Side-chain changes in a minibinder against a cyanobacterial DUF4351 protein

The binder covers a mostly helical surface of a DUF4351 domain-containing protein from Cyanobacteriota, where isoleucines, leucines and glycines lie beside a cluster of arginines and an acidic stretch. The binder has 90 residues and meets this surface with two helices. All structures and outcomes here are computed from models of the interface, not measured.

Target sequence: MEIVTSWTEQGIQQGIQQGIQQGEVALVMRQLARRFGQISPELEEQIHRLSTDQLEALGEALLDFSDVRDLQTWLENHY

Starting binder, the first lead: MSSSTTSEIRAIVRSIFRGLRRAIRAAAEAALEILKAAREDDDEDGEDVVEKVRRAMTLFEFFVYFFDDLLFLLLLLHRRLRRRRRRRRS

Co-folded model of the target and the binder:
Amino acid sequence: MEIVTSWTEQGIQQGIQQGIQQGEVALVMRQLARRFGQISPELEEQIHRLSTDQLEALGEALLDFSDVRDLQTWLENHY
Amino acid sequence: MSSSTTSEIRAIVRSIFRGLRRAIRAAAEAALEILKAAREDDDEDGEDVVEKVRRAMTLFEFFVYFFDDLLFLLLLLHRRLRRRRRRRRS
Repeated sequence: MEIVTSWTEQGIQQGIQQGIQQGEVALVMRQLARRFGQISPELEEQIHRLSTDQLEALGEALLDFSDVRDLQTWLENHY
Repeated sequence: MSSSTTSEIRAIVRSIFRGLRRAIRAAAEAALEILKAAREDDDEDGEDVVEKVRRAMTLFEFFVYFFDDLLFLLLLLHRRLRRRRRRRRS
């Protein structure tokens, strides 16, 4: 049990981090859909690759977005 | 003035994302507890364990929907506060 817990714990932390990133992507994508409708596949792929820190910064920046081009500009400045 | 109110709203946005992070971690830990219990119980219900884990993971979608609604309401509040600030700027 203890040995399995040791390496399983490392795998669990990695899986939790991936799940958190995927959840934050889902949240951001739903917000973008509410405001701008369908997002291009290219923009969607860029968002899926963002870290959790970047996704949280994007969530804050969304407050000031008026146009989907604001999203494009943001992504260009944060990649 | 408006930067102070915007700062408070941005802090709430950060809190919403951290709430989502904590909710996802809790769901994953609940699924782990289900798996640990299944290993200690040598009953044949492996499919029952999978169903319990699947159910824990559906909480993930619920939390995303819940926090999406909160962020939308926050956006509406933010826009209303910006309009009021323009009136009082003089």

The first mutant is V13F/R25W, on the binder's first helix, where V13 rests against target E60 and L63, and R25 against target I16. Predicted affinity falls sharply, and the model cannot place the binder reliably. Either aromatic ring may be too bulky for its site, but their effects cannot be separated.

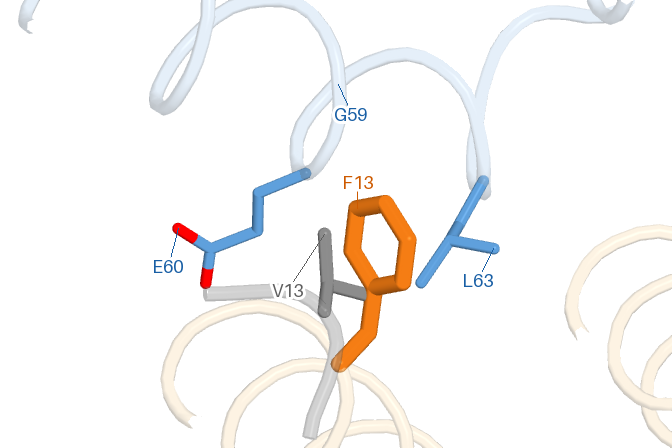
V13F near target G59, E60 and L63, with the old side chain in gray, the new one in orange and target residues in blue. In every panel, a dashed line is a polar contact in that particular model; the text follows the consensus of the predictions, so the two can differ.

L75Q/H78N alters the second helix, where L75 touches target R35, and H78 touches target L63 and hydrogen-bonds to D64. Predicted affinity is about the same, and neither change is kept. Both new amides retain the packing, while Q75 hydrogen-bonds to target Q31 and N78 to the L63 backbone. These bonds may simply offset the one lost to D64.

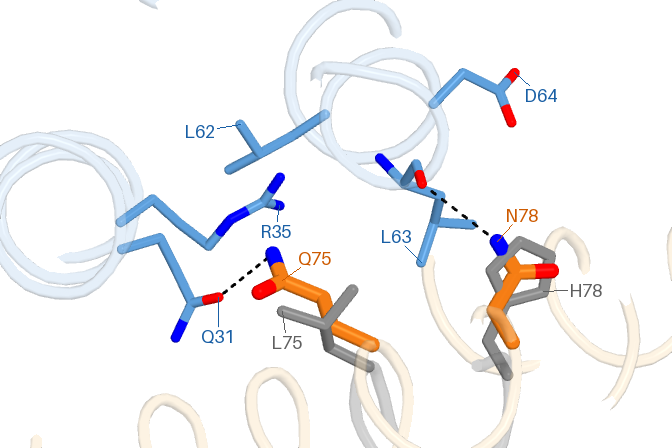
L75Q/H78N with target Q31, R35, L63 and D64.

R39K/V64S changes a first-helix arginine with no lasting target contact and a second-helix valine lying against target A26. By the model, binding is about as likely as before, so the lead stands. K39 also stays free, S64 hydrogen-bonds to target R30, and binder F60 leaves target G23, suggesting an even trade of packing for a polar contact.

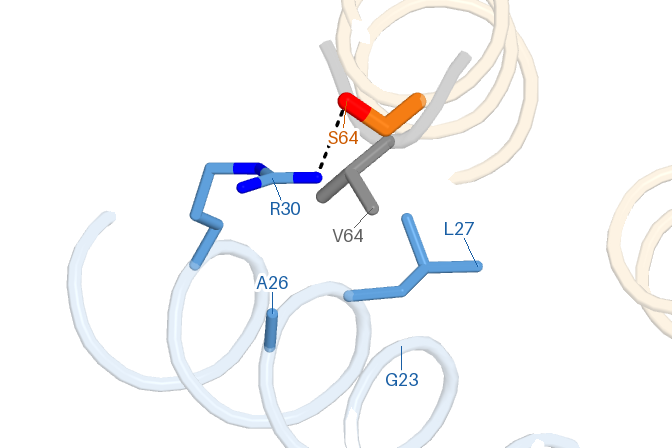
V64S with target G23, A26, L27 and R30.

D68Y/D69A replaces neighbouring acids on the second helix. D68 forms salt bridges with target R30 and R34 and hydrogen-bonds to Q31, while D69 also pairs with R34. The mutant is far less likely to bind, by the model, and is dropped. No dependable binding position emerges, plausibly because the target's arginines lose their countercharges.

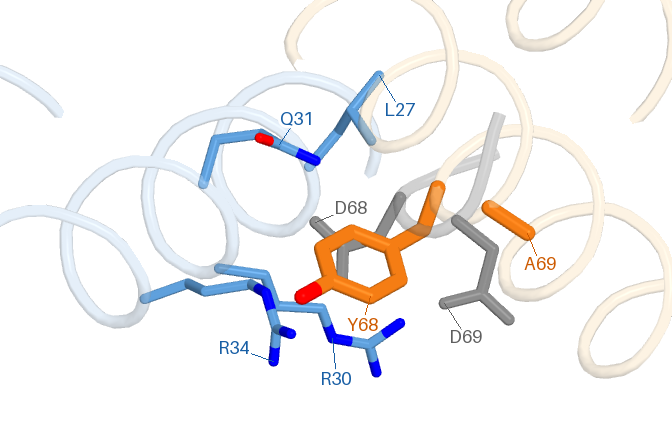
D68Y/D69A with target R30, Q31 and R34.

In L32I/F72I, the old leucine on the first helix meets target I12, and the old phenylalanine on the second lies along target R34. Predicted affinity hardly moves, and the lead is unchanged. I32 reaches target I12 and I16, and I72 still covers R34, so both sites seem to tolerate another hydrophobic shape.

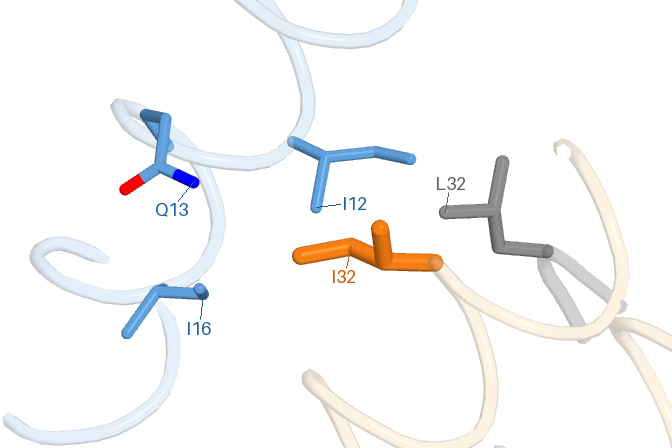
L32I with target I12, Q13 and I16.

L75G/H78Y returns to the leucine beside target R35 and the histidine beside target L63 and D64. Predicted affinity rises, and this mutant becomes the current lead. Y78 keeps the hydrogen bond to D64 and lies against both L63 and D64, whereas G75 only grazes L63. Binder R79 now reaches target R35 and hydrogen-bonds to the L63 backbone. The larger ring may fit better, and removing the leucine may make room for R79, but neither change is tested alone.

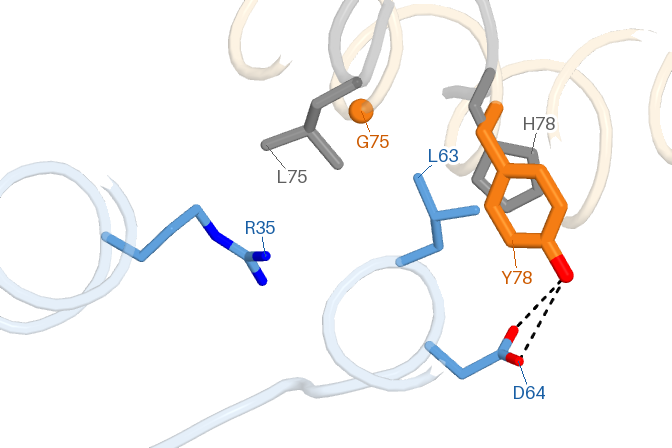
L75G/H78Y with target R35, L63 and D64.

Next is L20I/R82G. L20, on the first helix, contacts target E24 and L27, while R82, late in the second, forms a salt bridge with target D64 and bonds to its backbone. Predicted affinity falls, and the pair is discarded. I20 retains only L27, G82 makes no lasting contact, and binder F60, Y65 and F67 lose their packing. Both the missing charge and isoleucine's branching near the backbone could contribute.

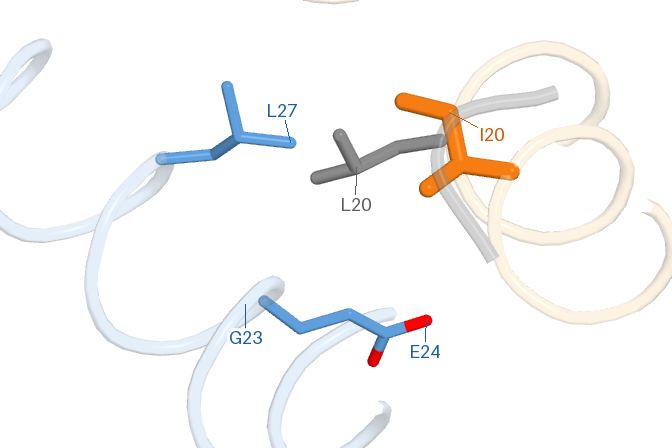
L20I with target G23, E24 and L27.

I24F/D69E enlarges a first-helix residue touching target I20 and G23, and lengthens an acid paired with target R34. The model finds binding no more or less likely, and the current lead stays. F24 shifts to target I16, G19 and I20, and E69 preserves the salt bridge. Binder R10 loses its bridge to target E60, so gains and losses may cancel.

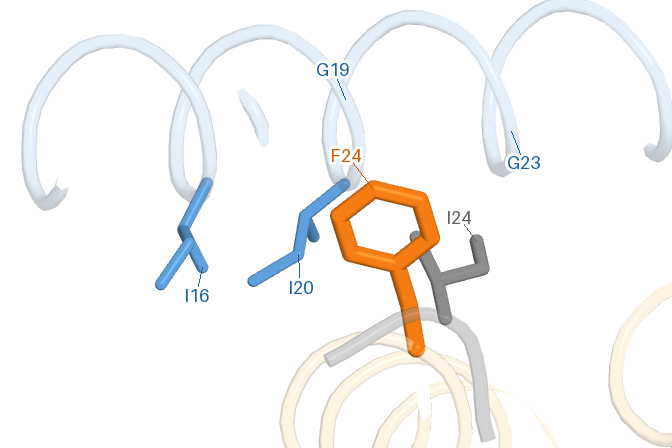
I24F with target I16, G19, I20 and G23.

F17E/Y78K puts charges in place of two rings. F17, on the first helix, sits among target E24, L27, V28, E56 and G59, and Y78 covers target L63 and D64. Predicted affinity falls steeply, and the mutant is set aside with no trustworthy model of its complex. A glutamate between target E24 and E56 would probably be repelled, and the packing of both rings is given up.

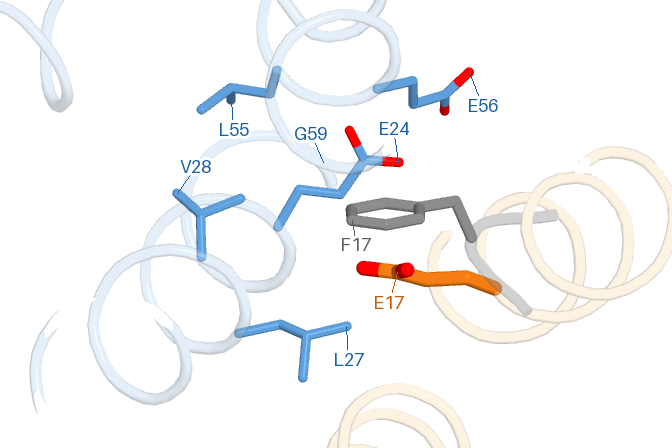
F17E laid onto the earlier design's pose, with target E24, L27, V28, E56 and G59.

L20S/D68E changes the leucine against target E24 and L27, and the aspartate that engages target R30, Q31 and R34. By the model, this is much less likely to bind than the current lead. S20 scarcely reaches L27, and binder F17 and F67 lose contact with target E24 and L27, respectively. E68 keeps both salt bridges but loses the side-chain hydrogen bond to Q31. Thinner hydrophobic cover around L27 is a likely cause, although the longer acid may share the cost.

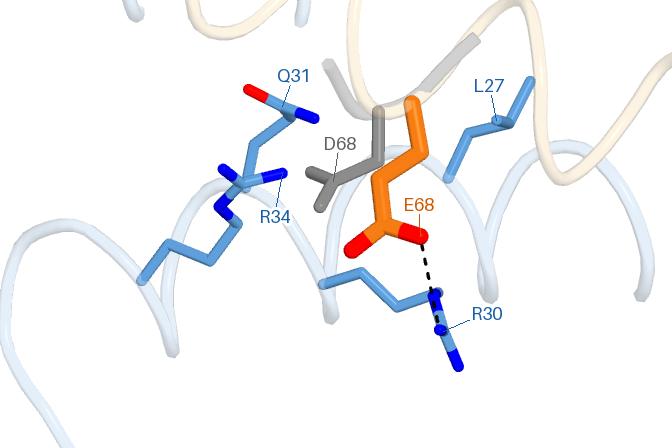
D68E with target L27, R30, Q31 and R34.

In D69W/R79E, the old aspartate pairs with target R34, and the old arginine bonds to the target L63 backbone while lying against R35 despite their like charges. Predicted affinity falls, leaving the current lead in place. Neither new residue holds a target contact, and binder Y65 leaves target R30. An acid might be expected to attract R35, but no such pair forms, so the changes appear only to remove interactions.

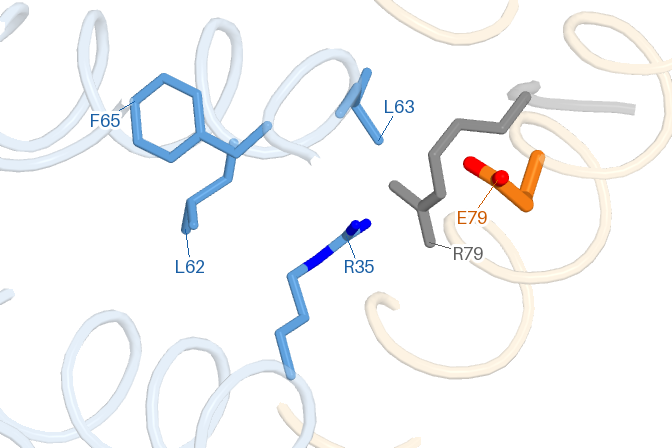
R79E with target R35, L62, L63 and F65.

F17M/R79L replaces the ring that spans target E24, L27, V28, E56 and G59, along with the arginine at target R35 and L63. Binding becomes less likely, by the model, and the mutant is not kept. M17 holds L27, E56 and G59 but misses E24 and V28, while L79 has no steady partner. Either loss could account for the decline.

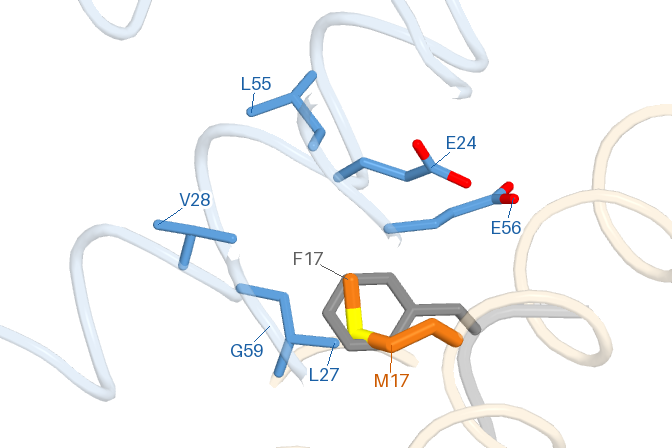
F17M with target E24, L27, V28, E56 and G59.

L20T/G75P changes the leucine on target E24 and L27 and the glycine that brushes target L63. There is a large fall in predicted affinity, so the current lead remains. The model settles on no clear arrangement of the chains. Proline probably disrupts the second helix, and the small, polar threonine would cover L27 poorly.

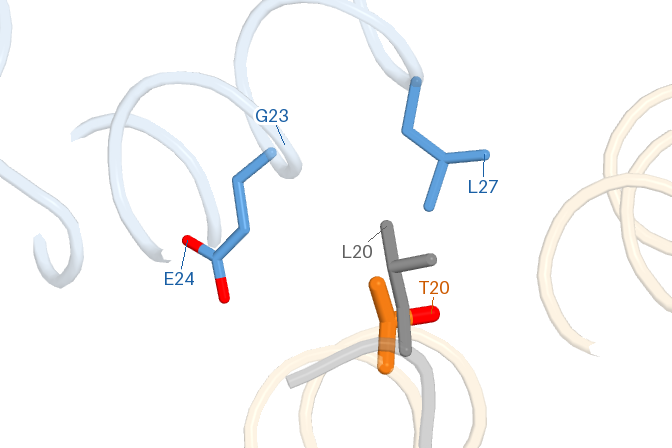
L20T with target G23, E24 and L27.

R10I/D68N removes a charge from each helix: R10 pairs with target E60 and D64, and D68 with target R30 and R34. Predicted affinity falls, and neither change goes forward. I10 still touches E60, and N68 touches R30 and keeps a backbone hydrogen bond with target Q31, but the salt bridges of both positions are gone. Since asparagine nearly matches aspartate in shape, charge is the likely issue at 68, though its share of the fall is unknown.

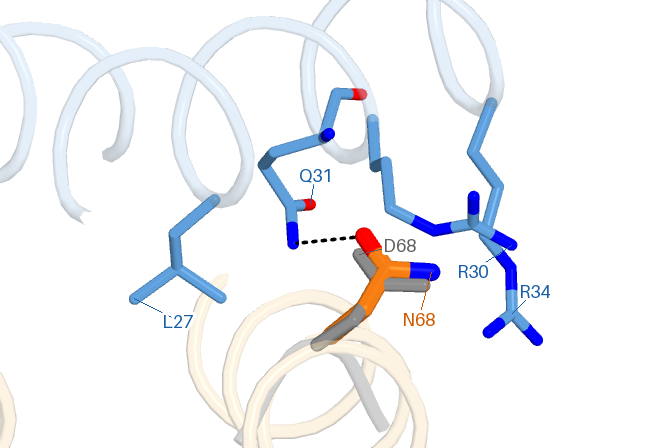
D68N with target L27, R30, Q31 and R34.

F17M/L20F changes adjacent turns of the first helix, where F17 contacts target E24, L27, V28, E56 and G59, and L20 shares E24 and L27. The mutant is more likely to bind, by the model, and becomes the current lead. M17 again touches L27, E56 and G59, while F20 keeps E24 and L27 and adds target G23. Binder E29 also gains target I16. Glycine leaves an open patch on a helix that a flat ring can cover. Because M17 also appears in the less favorable F17M/R79L, the gain plausibly comes from F20 or from how the two fit together.

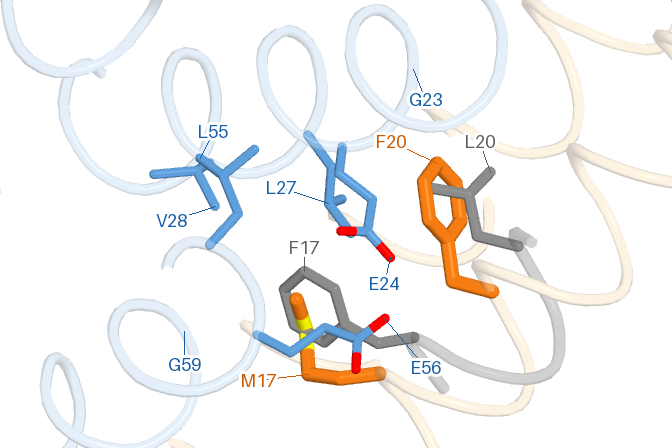
F17M/L20F with target G23, E24, L27, E56 and G59.

S15G/F72W alters a first-helix serine with no regular target partner and the ring lying along target R34. Predicted affinity holds level, and the current lead is retained. G15 stays out of contact, and W72 extends to target R35. Binder L71 loses target Q31 and binder R79 loses its backbone bond to target L63, which may cancel the benefit of the wider ring.

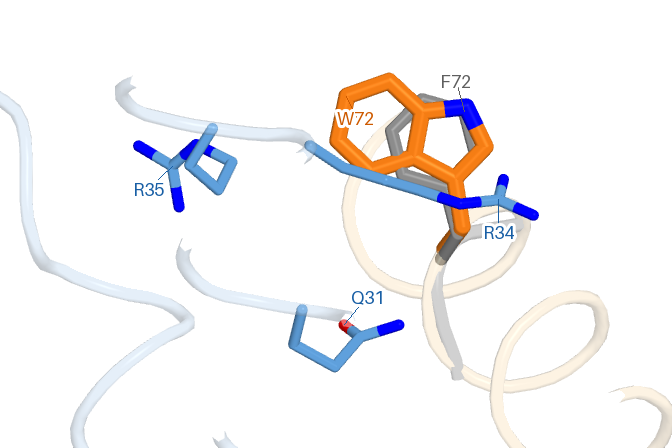
F72W with target Q31, R34 and R35.

F20M/L71F replaces the ring over target G23, E24 and L27, and a second-helix leucine against target L27 and Q31. Predicted affinity falls far below that of the current lead. M20 touches only L27. F71 adds target G59 and L62, but binder M17 loses L27 and G59. The new ring may crowd M17 out while the change at 20 uncovers G23 and E24.

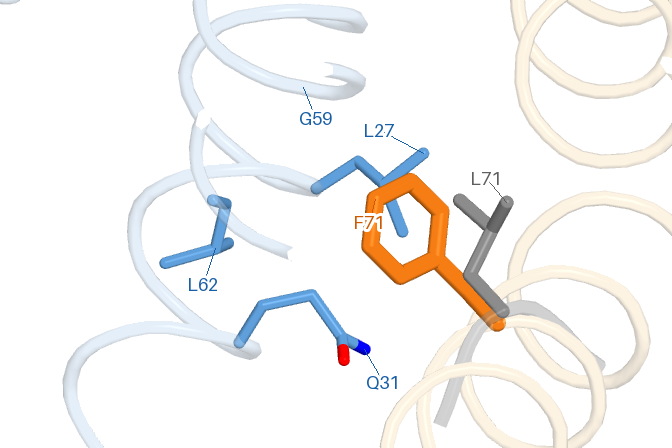
L71F with target L27, Q31, G59 and L62.

V13A/F20I shrinks the valine on target L63 and the ring on target G23, E24 and L27. By the model, binding is much less likely, and the changes are rejected. A13 still meets L63, but I20 misses G23. Binder E29 and L32 lose target I16, and binder V64 loses target A26, suggesting that the smaller side chains alter how both helices sit.

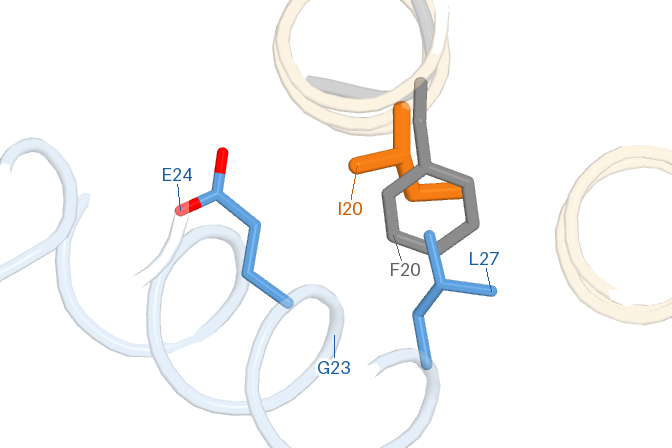
F20I with target G23, E24 and L27.

The best design overall carries F17M/L20F/L75G/H78Y. Its predicted affinity is far above that of the starting binder, and its interface is modelled with confidence.

Final sequence: MSSSTTSEIRAIVRSIMRGFRRAIRAAAEAALEILKAAREDDDEDGEDVVEKVRRAMTLFEFFVYFFDDLLFLLGLLYRRLRRRRRRRRS

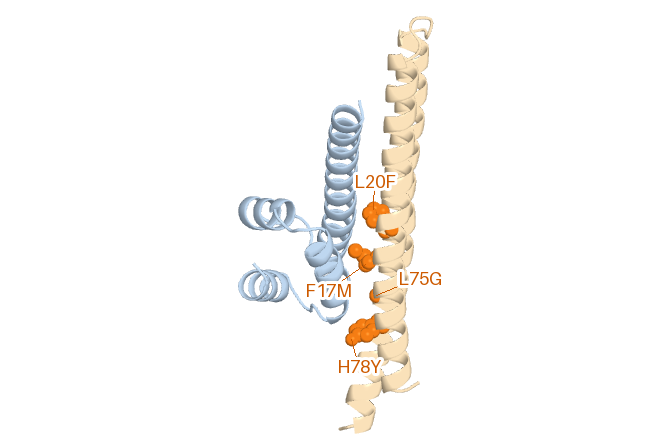
The whole final complex, with the target in pale blue, the binder in pale orange and the changes F17M/L20F/L75G/H78Y as orange spheres.

The predictions favor a hydrophobic centre around target L27, built from binder positions 17, 20, 67 and 71. The preferred combination is phenylalanine at 20, reaching target G23, with methionine at 17 and leucine at 71. Around it they favor complementary charges: binder R10, R14 and R21 facing target D53, E56, E60 and D64, and acids at binder 68 and 69 facing target R30 and R34. Near target L63 and D64, they favor binder Y78 together with G75, keeping R79 and R82. Binder positions 24, 32 and 72 accept other hydrophobic side chains with little predicted effect.

Changes come in pairs, so the cautions are inferences. The predictions argue against small, polar or beta-branched residues at binder 20, an acid at 17, proline at 75, and removal of the charges at 10, 68, 69, 79 and 82. Resizing V13 or placing a ring at 71 occurs only in mutants with much lower predicted affinity.